# A minibinder against a peptidase A1 domain, round by round

The starting design was a 64-residue minibinder, modelled against a peptidase A1 domain-containing protein from Aegilops tauschii subsp. strangulata.

Target sequence: PARPRRPSPSGTRSPTYNISVTAMTVEGKELAAEFAAVVDSGTSFTYLNDPAYTELATSFDSQVREKRANLSASIPFQYCYQLARGQTELFVPEVSLTTRGGAVFPVTRPFVLIAGETSDGQMVAVGYCLAVLQNDIAIDIIGQNFMTGLKVVFDRERSVLGWHQFDCYKDVETEAHGGSPGAAPGPSP

Starting binder sequence: MIRVDLRRALRRLREAIREGDPNVQPIIGRPDFDDDDDDDDDFLNSIEKIYIVSAEALERARRR

Modelled complex:
Amino acid sequence: PARPRRPSPSGTRSPTYNISVTAMTVEGKELAAEFAAVVDSGTSFTYLNDPAYTELATSFDSQVREKRANLSASIPFQYCYQLARGQTELFVPEVSLTTRGGAVFPVTRPFVLIAGETSDGQMVAVGYCLAVLQNDIAIDIIGQNFMTGLKVVFDRERSVLGWHQFDCYKDVETEAHGGSPGAAPGPSP
Amino acid sequence: MIRVDLRRALRRLREAIREGDPNVQPIIGRPDFDDDDDDDDDFLNSIEKIYIVSAEALERARRR
């Protein structure tokens, strides 16, 4: 009943995807950055160390409309904001990351909502939090919450995150540049 | 700015709680809201449970 074992010929493990982040943008305001992060869909939230954590959080904090508040000691996020009673819409600063190759990773949902239930059973919106945690270990992790709403494609050979296209990189050398019209000339359209 | 329709989010939240959606995490313990909120103390005090609602449970606020 036991399955046969397969020896691993090279001892190489499954690829680990790191991206190098060279900028973070919060609602259009660009912040210089320099860190490598592990992209790990098995981790629910995103963890950053300083100085990236503080730069992101303070830029985000400076652009929200709500007052920063402590909503509960059990909430692990450091930047939380209280909503007004009866508020029906919430506007949250947009966040994106620029990687060393120039690709931009949009963080479509950089927040969690904090909701409450009254004794009458009504659900109410209490607040929201920037959904980034400061890590206790020296590893920056882009977790699942930053991947929501994206098609994330991992190119094993190049360790590159292809999030808006899945196909196209038969690229480079075969495109000779210049000559050919059409298609994606080496430079691309 | 990312726009979130809070009425829709709250409606989905009730359904998600019934279904045990892992993107909705209840917080154990009573809420301890900021004392500095001046007008709505009676309303906030009526809140007995709070939840952390991860982005995956919310409607995607397609940019713009």

The binder sat against the target's strands in two main places. Its first strand formed backbone hydrogen bonds from I2 and V4 to target V92 and L90. Its third strand, from E48 to V53, paired with target E117, A115 and L113. Between these segments, the binder's first helix laid L10, L13, R14 and I17 against target M123, while binder F43 and I47 met target V124.

All structures and effects here were computed, with each effect derived by comparing predicted interfaces, and none was measured. Each round was judged against the parent sequence, meaning the best design up to that point.

## Round 1: V53->P and A55->E

The predicted consequence of V53->P with A55->E was weakened binding, and neither was kept. Binder V53 had leaned on target L113 and hydrogen-bonded to its backbone. Proline, which has no backbone NH to donate, lost both interactions and only grazed target V112. Position 55 moved from target R109 to N145, and binder L58 left target F111 and L113. Broken strand pairing was a plausible cause, although the glutamate could have contributed.

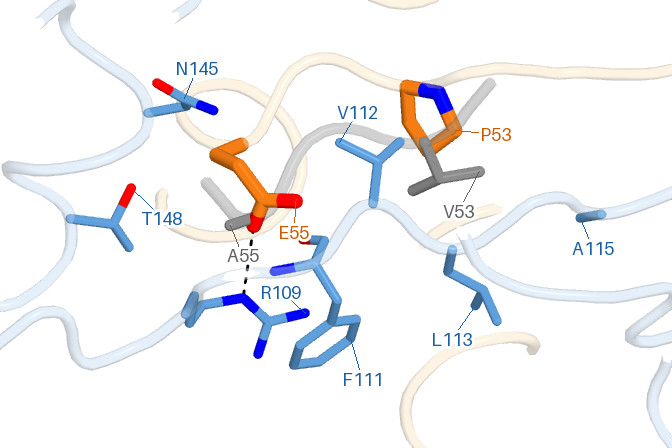
Binder V53->P and A55->E near target R109, V112, L113 and N145, with old side chains in gray, new ones in orange and target residues in blue. These views use one predicted model apiece and draw its polar contacts as dashes; a bond that most other predictions lack is treated as absent in the text.

## Round 2: R14->A and I17->R

Against the target, R14->A with I17->R made for an essentially unchanged binder in the model, so the parent sequence stayed. Both original side chains had rested on target M123. Alanine hardly reached it, while the new arginine formed a salt bridge with target E117. That charge pair may have offset the lost packing.

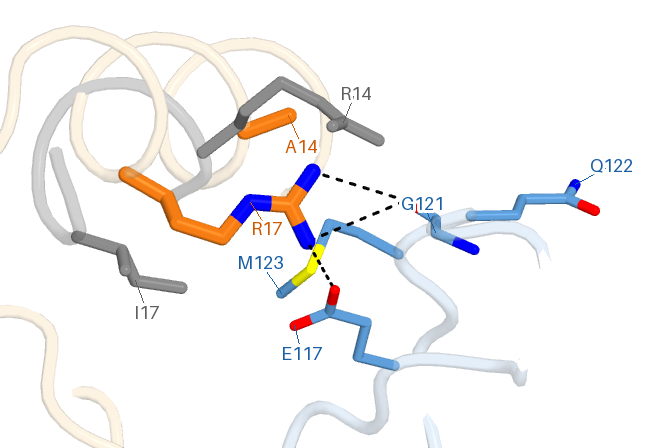
Binder R14->A and I17->R beside target E117 and M123.

## Round 3: R3->P and N23->D

The variant carrying R3->P and N23->D, modelled in complex with the target, was seemingly a stronger binder and became the parent sequence. Binder position 3 lay against target F91 before and after, and position 23 had no consistent target contact in either form. Binder I50 gained contact with target I114. Proline may have stiffened the first strand in a suitable shape, but the contacts did not reveal which replacement mattered.

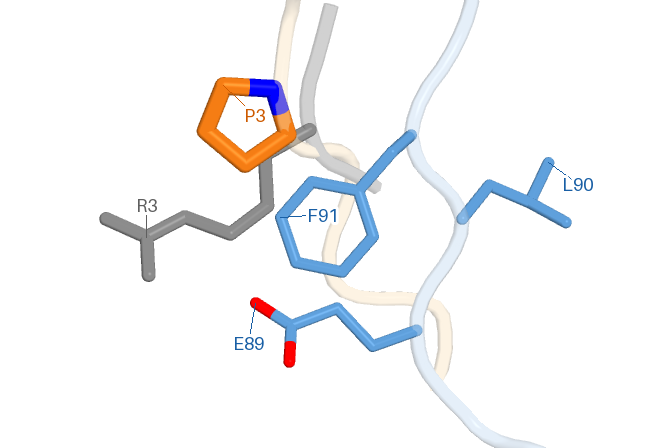
Binder R3->P beside target E89, L90 and F91.

## Round 4: I17->W and A55->L

Compared with the parent sequence, I17->W with A55->L was predicted to reduce affinity sharply, and the pair was dropped. The tryptophan kept contact with target M123 and also reached E117, while binder R14 shifted its hydrogen bond from the backbone of target G121 to that of M123. Leucine 55 retained target R109 and gained F111, but gave up T148 and a backbone hydrogen bond to N145. Binder L58 lost target F111 and L113. The bulky tryptophan may have crowded the helix against the target, though its effect could not be separated from the leucine's.

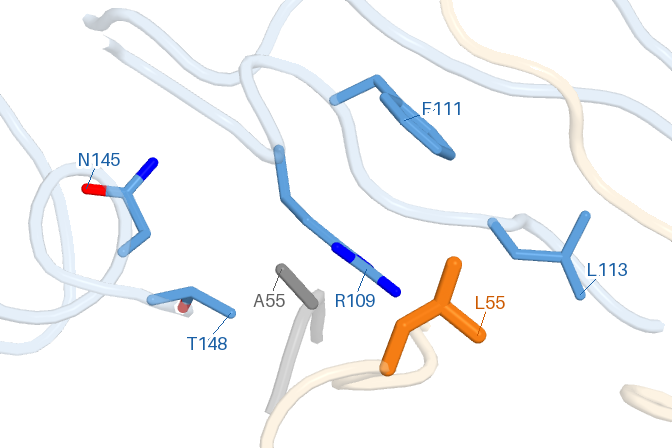
Binder A55->L among target R109, F111, N145 and T148.

## Round 5: I17->L and D32->Y

The computed consequence of I17->L with D32->Y was weakened binding, so both were set aside. Leucine touched target M123 as isoleucine had. Binder D32 had hydrogen-bonded to the backbone of target S72, whereas tyrosine merely brushed L71, S72 and A73. Binder S46 also lost its backbone bond to target S119. Either a poor fit for the large ring or the altered shape at position 17 could have been responsible.

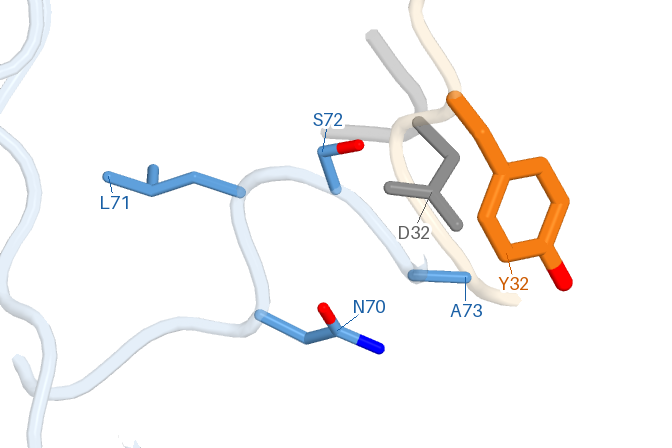
Binder D32->Y next to target L71, S72 and A73.

## Round 6: E48->D and K49->F

In the prediction, E48->D with K49->F made for neither a better nor a worse binder, and the parent sequence was retained. Both positions kept their backbone hydrogen bonds with target E117. Position 48 still touched target S119, and the phenylalanine added packing against E117, while binder I50 lost target I114. This stretch seemed to work mainly through its backbone, which would explain its tolerance of different side chains.

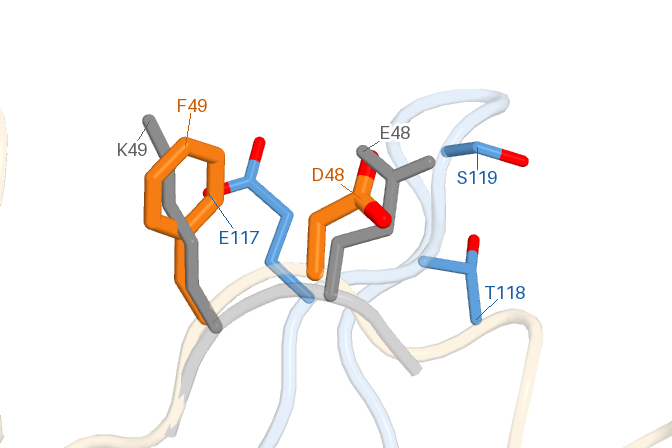
Binder E48->D and K49->F alongside target E117, T118 and S119.

## Round 7: P3->L and L13->F

Modelled with the target, the variant with P3->L and L13->F appeared to be a much weaker binder and was discarded. Leucine 3 added target E89 to the existing F91 contact, and phenylalanine 13 added target A115 to M123. However, binder I50 and L58 lost their contacts with target I114, F111 and L113. Losing proline's rigidity or wedging a ring beside M123 might each have disturbed the fit.

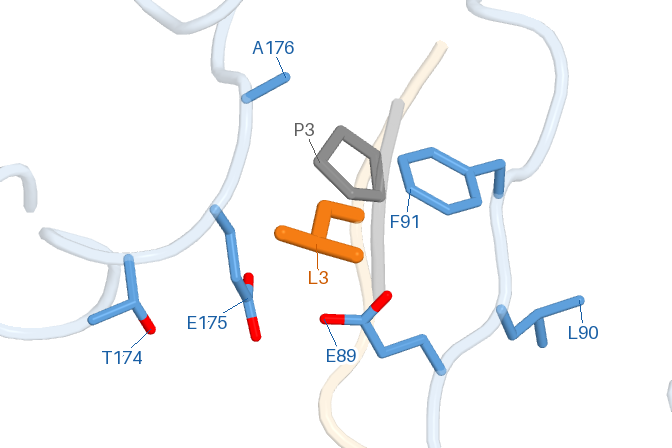
Binder P3->L near target E89, L90 and F91.

## Round 8: I2->P and V4->L

Relative to the parent sequence, I2->P with V4->L was predicted to roughly preserve affinity, and neither was adopted. Proline 2 lost the backbone bond with target V92 and the contact with E94, and binder M1 slipped away from target V92 and P93. Leucine 4 kept the backbone bond with target L90 and extended its packing from F111 to L90 and R109. The tip of the strand could apparently loosen while position 4 stayed anchored.

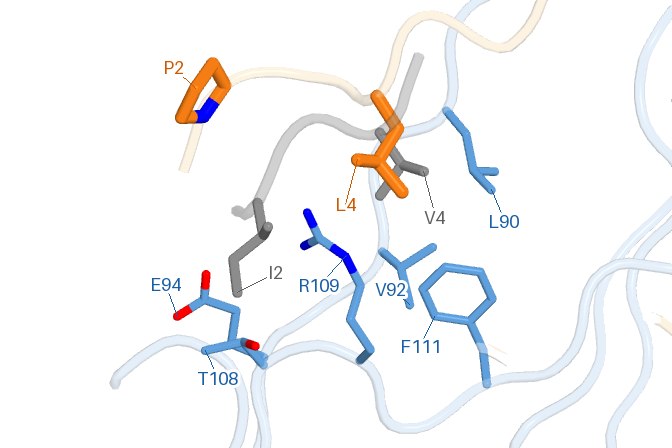
Binder I2->P and V4->L near target L90, V92, E94 and F111.

## Round 9: F43->M and I47->K

The modelled consequence of F43->M with I47->K was greatly weakened binding, and the parent sequence stood. Binder F43 had touched target R85 and V124, but methionine kept only R85. Binder I47 had rested on target G116, whereas lysine found no lasting partner. Nearby, binder S46 and E48 lost their backbone bonds with target S119 and E117. Together, the two hydrophobic side chains had probably helped hold the start of the third strand in place.

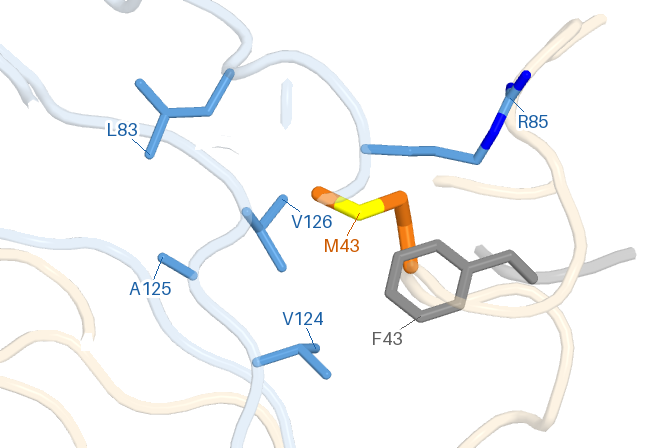
Binder F43->M near target R85 and V124, with the old binder laid onto the new pose.

## Round 10: V4->L and D32->Q

V4->L with D32->Q made for a binder of about the same predicted strength, so neither was carried forward. Leucine again reached target L90, R109 and F111, and again the design as a whole gained nothing. Glutamine 32 exchanged the aspartate's bond to target S72 for a backbone-to-backbone bond with L71. The binder loop therefore seemed not to need an acidic side chain there.

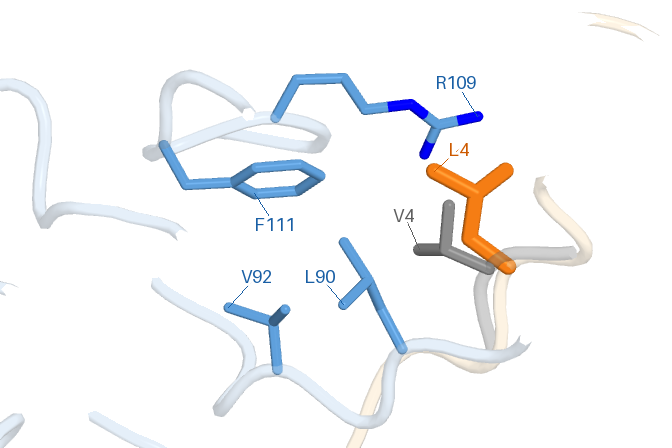
Binder V4->L among target L90, V92, R109 and F111.

## Round 11: P31->L and A55->M

The variant with P31->L and A55->M was seemingly a stronger binder in the modelled complex, and it became the parent sequence. Binder P31 had only skimmed target L71, whereas leucine settled against V126, and neighbouring binder R30 gained a backbone hydrogen bond to target S72. Methionine 55 kept target R109 and traded N145 and T148 for F111, while binder L58 lost target F111 and L113.

Leucine 55 had caused much the same exchange in round 4, with the opposite outcome, so that exchange explained neither result alone. The new hydrophobic contact at position 31 or methionine's flexibility may have helped, but neither replacement was tested by itself.

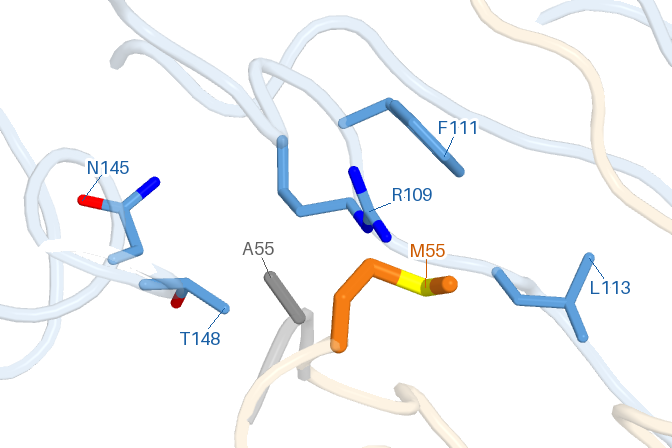
Binder A55->M among target R109, F111, N145 and T148.

## Round 12: I2->T and D5->E

Compared with the parent sequence, I2->T with D5->E was expected to reduce affinity greatly, and both were rejected. Binder I2 had paired with target V92 and touched E94 and P110, but threonine ended up loosely beside T88 and E89. Glutamate 5 formed a salt bridge with target R109, where aspartate had only grazed T88. Binder M1 now paired with target L90, suggesting that the strand had slid out of register. Since round 8 had tolerated losing the V92 bond, this wider shift was the likelier cause.

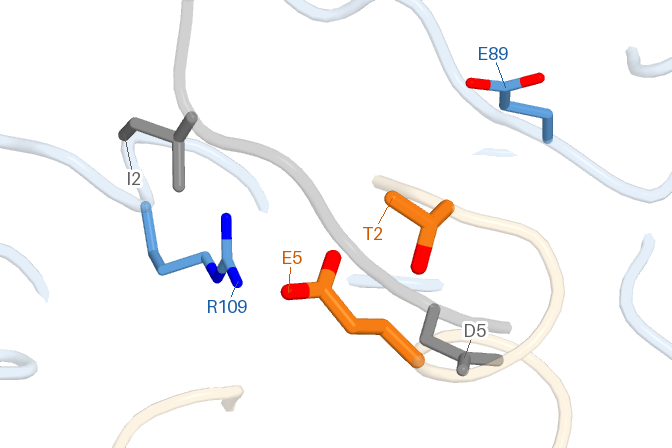
Binder I2->T and D5->E near target E89 and R109, with the old binder laid onto the new pose.

## Round 13: F43->W and M55->P

The predicted consequence of F43->W with M55->P was preserved binding, and the parent sequence remained. Tryptophan kept both target R85 and V124, consistent with that site suiting an aromatic ring. Proline 55 stayed on target R109 but swapped F111 for N145 and T148, and binder L58 returned to F111. Binder positions 55 and 58 thus seemed able to take turns covering that phenylalanine.

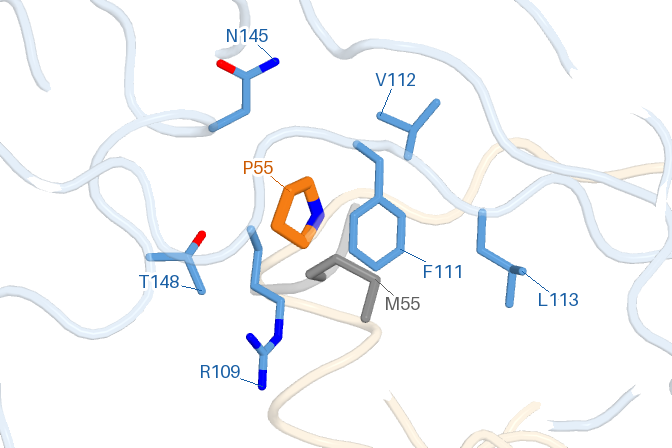
Binder M55->P near target R109, F111, N145 and T148.

## Round 14: I50->P and S54->P

Against the target, I50->P with S54->P made for a comparable binder in the model, and neither was kept. Position 50 lay lightly against target A115 and G116 before and after, as position 54 did against F45 and V112. Elsewhere, binder R14 gained a salt bridge with target E117, while binder I2 lost some packing. Unlike V53, neither replaced residue had supplied a pairing hydrogen bond, which probably left room for proline.

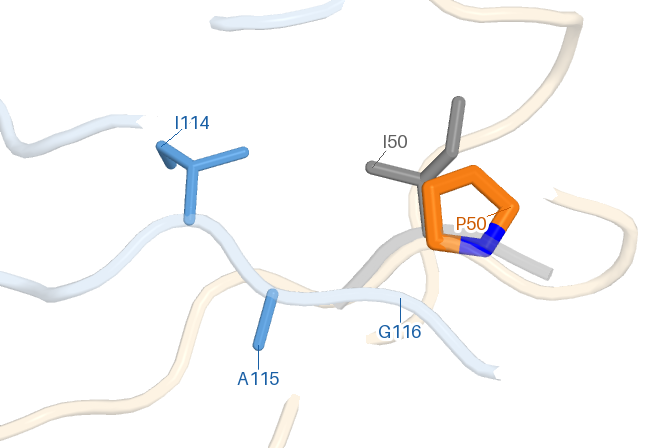
Binder I50->P beside target I114, A115 and G116.

## Round 15: I28->P and D32->V

The variant with I28->P and D32->V looked no different as a binder when modelled with the target, so the parent sequence was left as it was. Proline 28 kept the backbone hydrogen bond to target S74 and added packing there, and valine 32 kept the backbone bond with target L71. Binder R30 and F33 lost their contacts with target S72 and V126, respectively. The two replaced positions appeared to rely largely on their main chain.

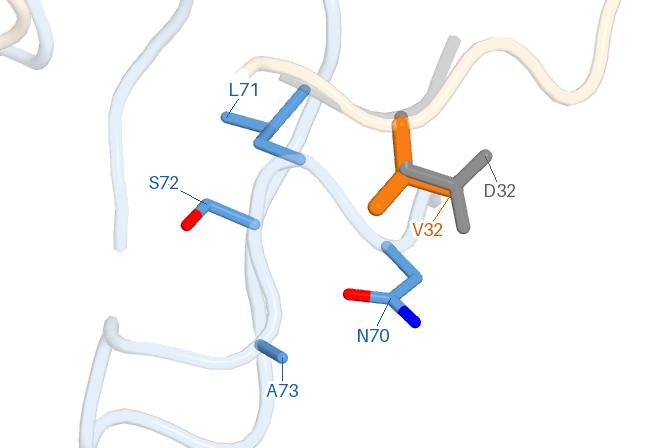
Binder D32->V next to target N70, L71, S72 and A73.

## The resulting design

The best design came from round 11 and carried R3->P, N23->D, P31->L and A55->M. It was predicted to bind far better than the starting design, with a confidently modelled interface.

Final binder sequence: MIPVDLRRALRRLREAIREGDPDVQPIIGRLDFDDDDDDDDDFLNSIEKIYIVSMEALERARRR

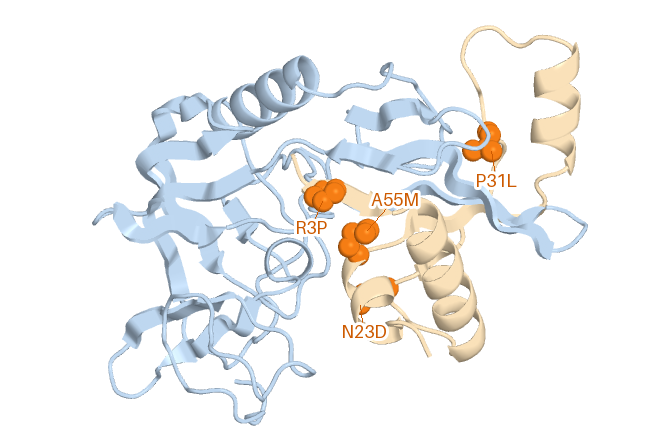
The whole final complex, with the target in pale blue, the binder in pale orange and side chains that differ from the start as orange spheres.

## What this target wanted from a binder

The predictions favored strand pairing at both target edges: binder positions 2, 4 and 6 against target V92, L90 and T88, and binder positions 48, 49, 51 and 53 against target E117, A115 and L113. Proline at binder position 3, beside target F91, was part of an improved pair.

Around that backbone framework, they favored hydrophobic side chains. These included the binder's aliphatic L10, L13 and I17 on target M123, an aromatic ring at 43 with isoleucine at 47 near target V124, leucine at 31 on target V126, and valine or leucine at 4 near target F111. Methionine at 55 suited target R109 and F111, although proline also served. Binder positions 48, 49, 50 and 54 tolerated the changes tried, and position 32 accepted aspartate, glutamine or valine.

The predictions argued against proline at binder position 53, large rings at 13, 17 or 32, replacing the 43 and 47 pair with methionine and lysine, and changes that shifted the first strand's register. Every replacement came with a partner, so these preferences remained inferences about individual positions.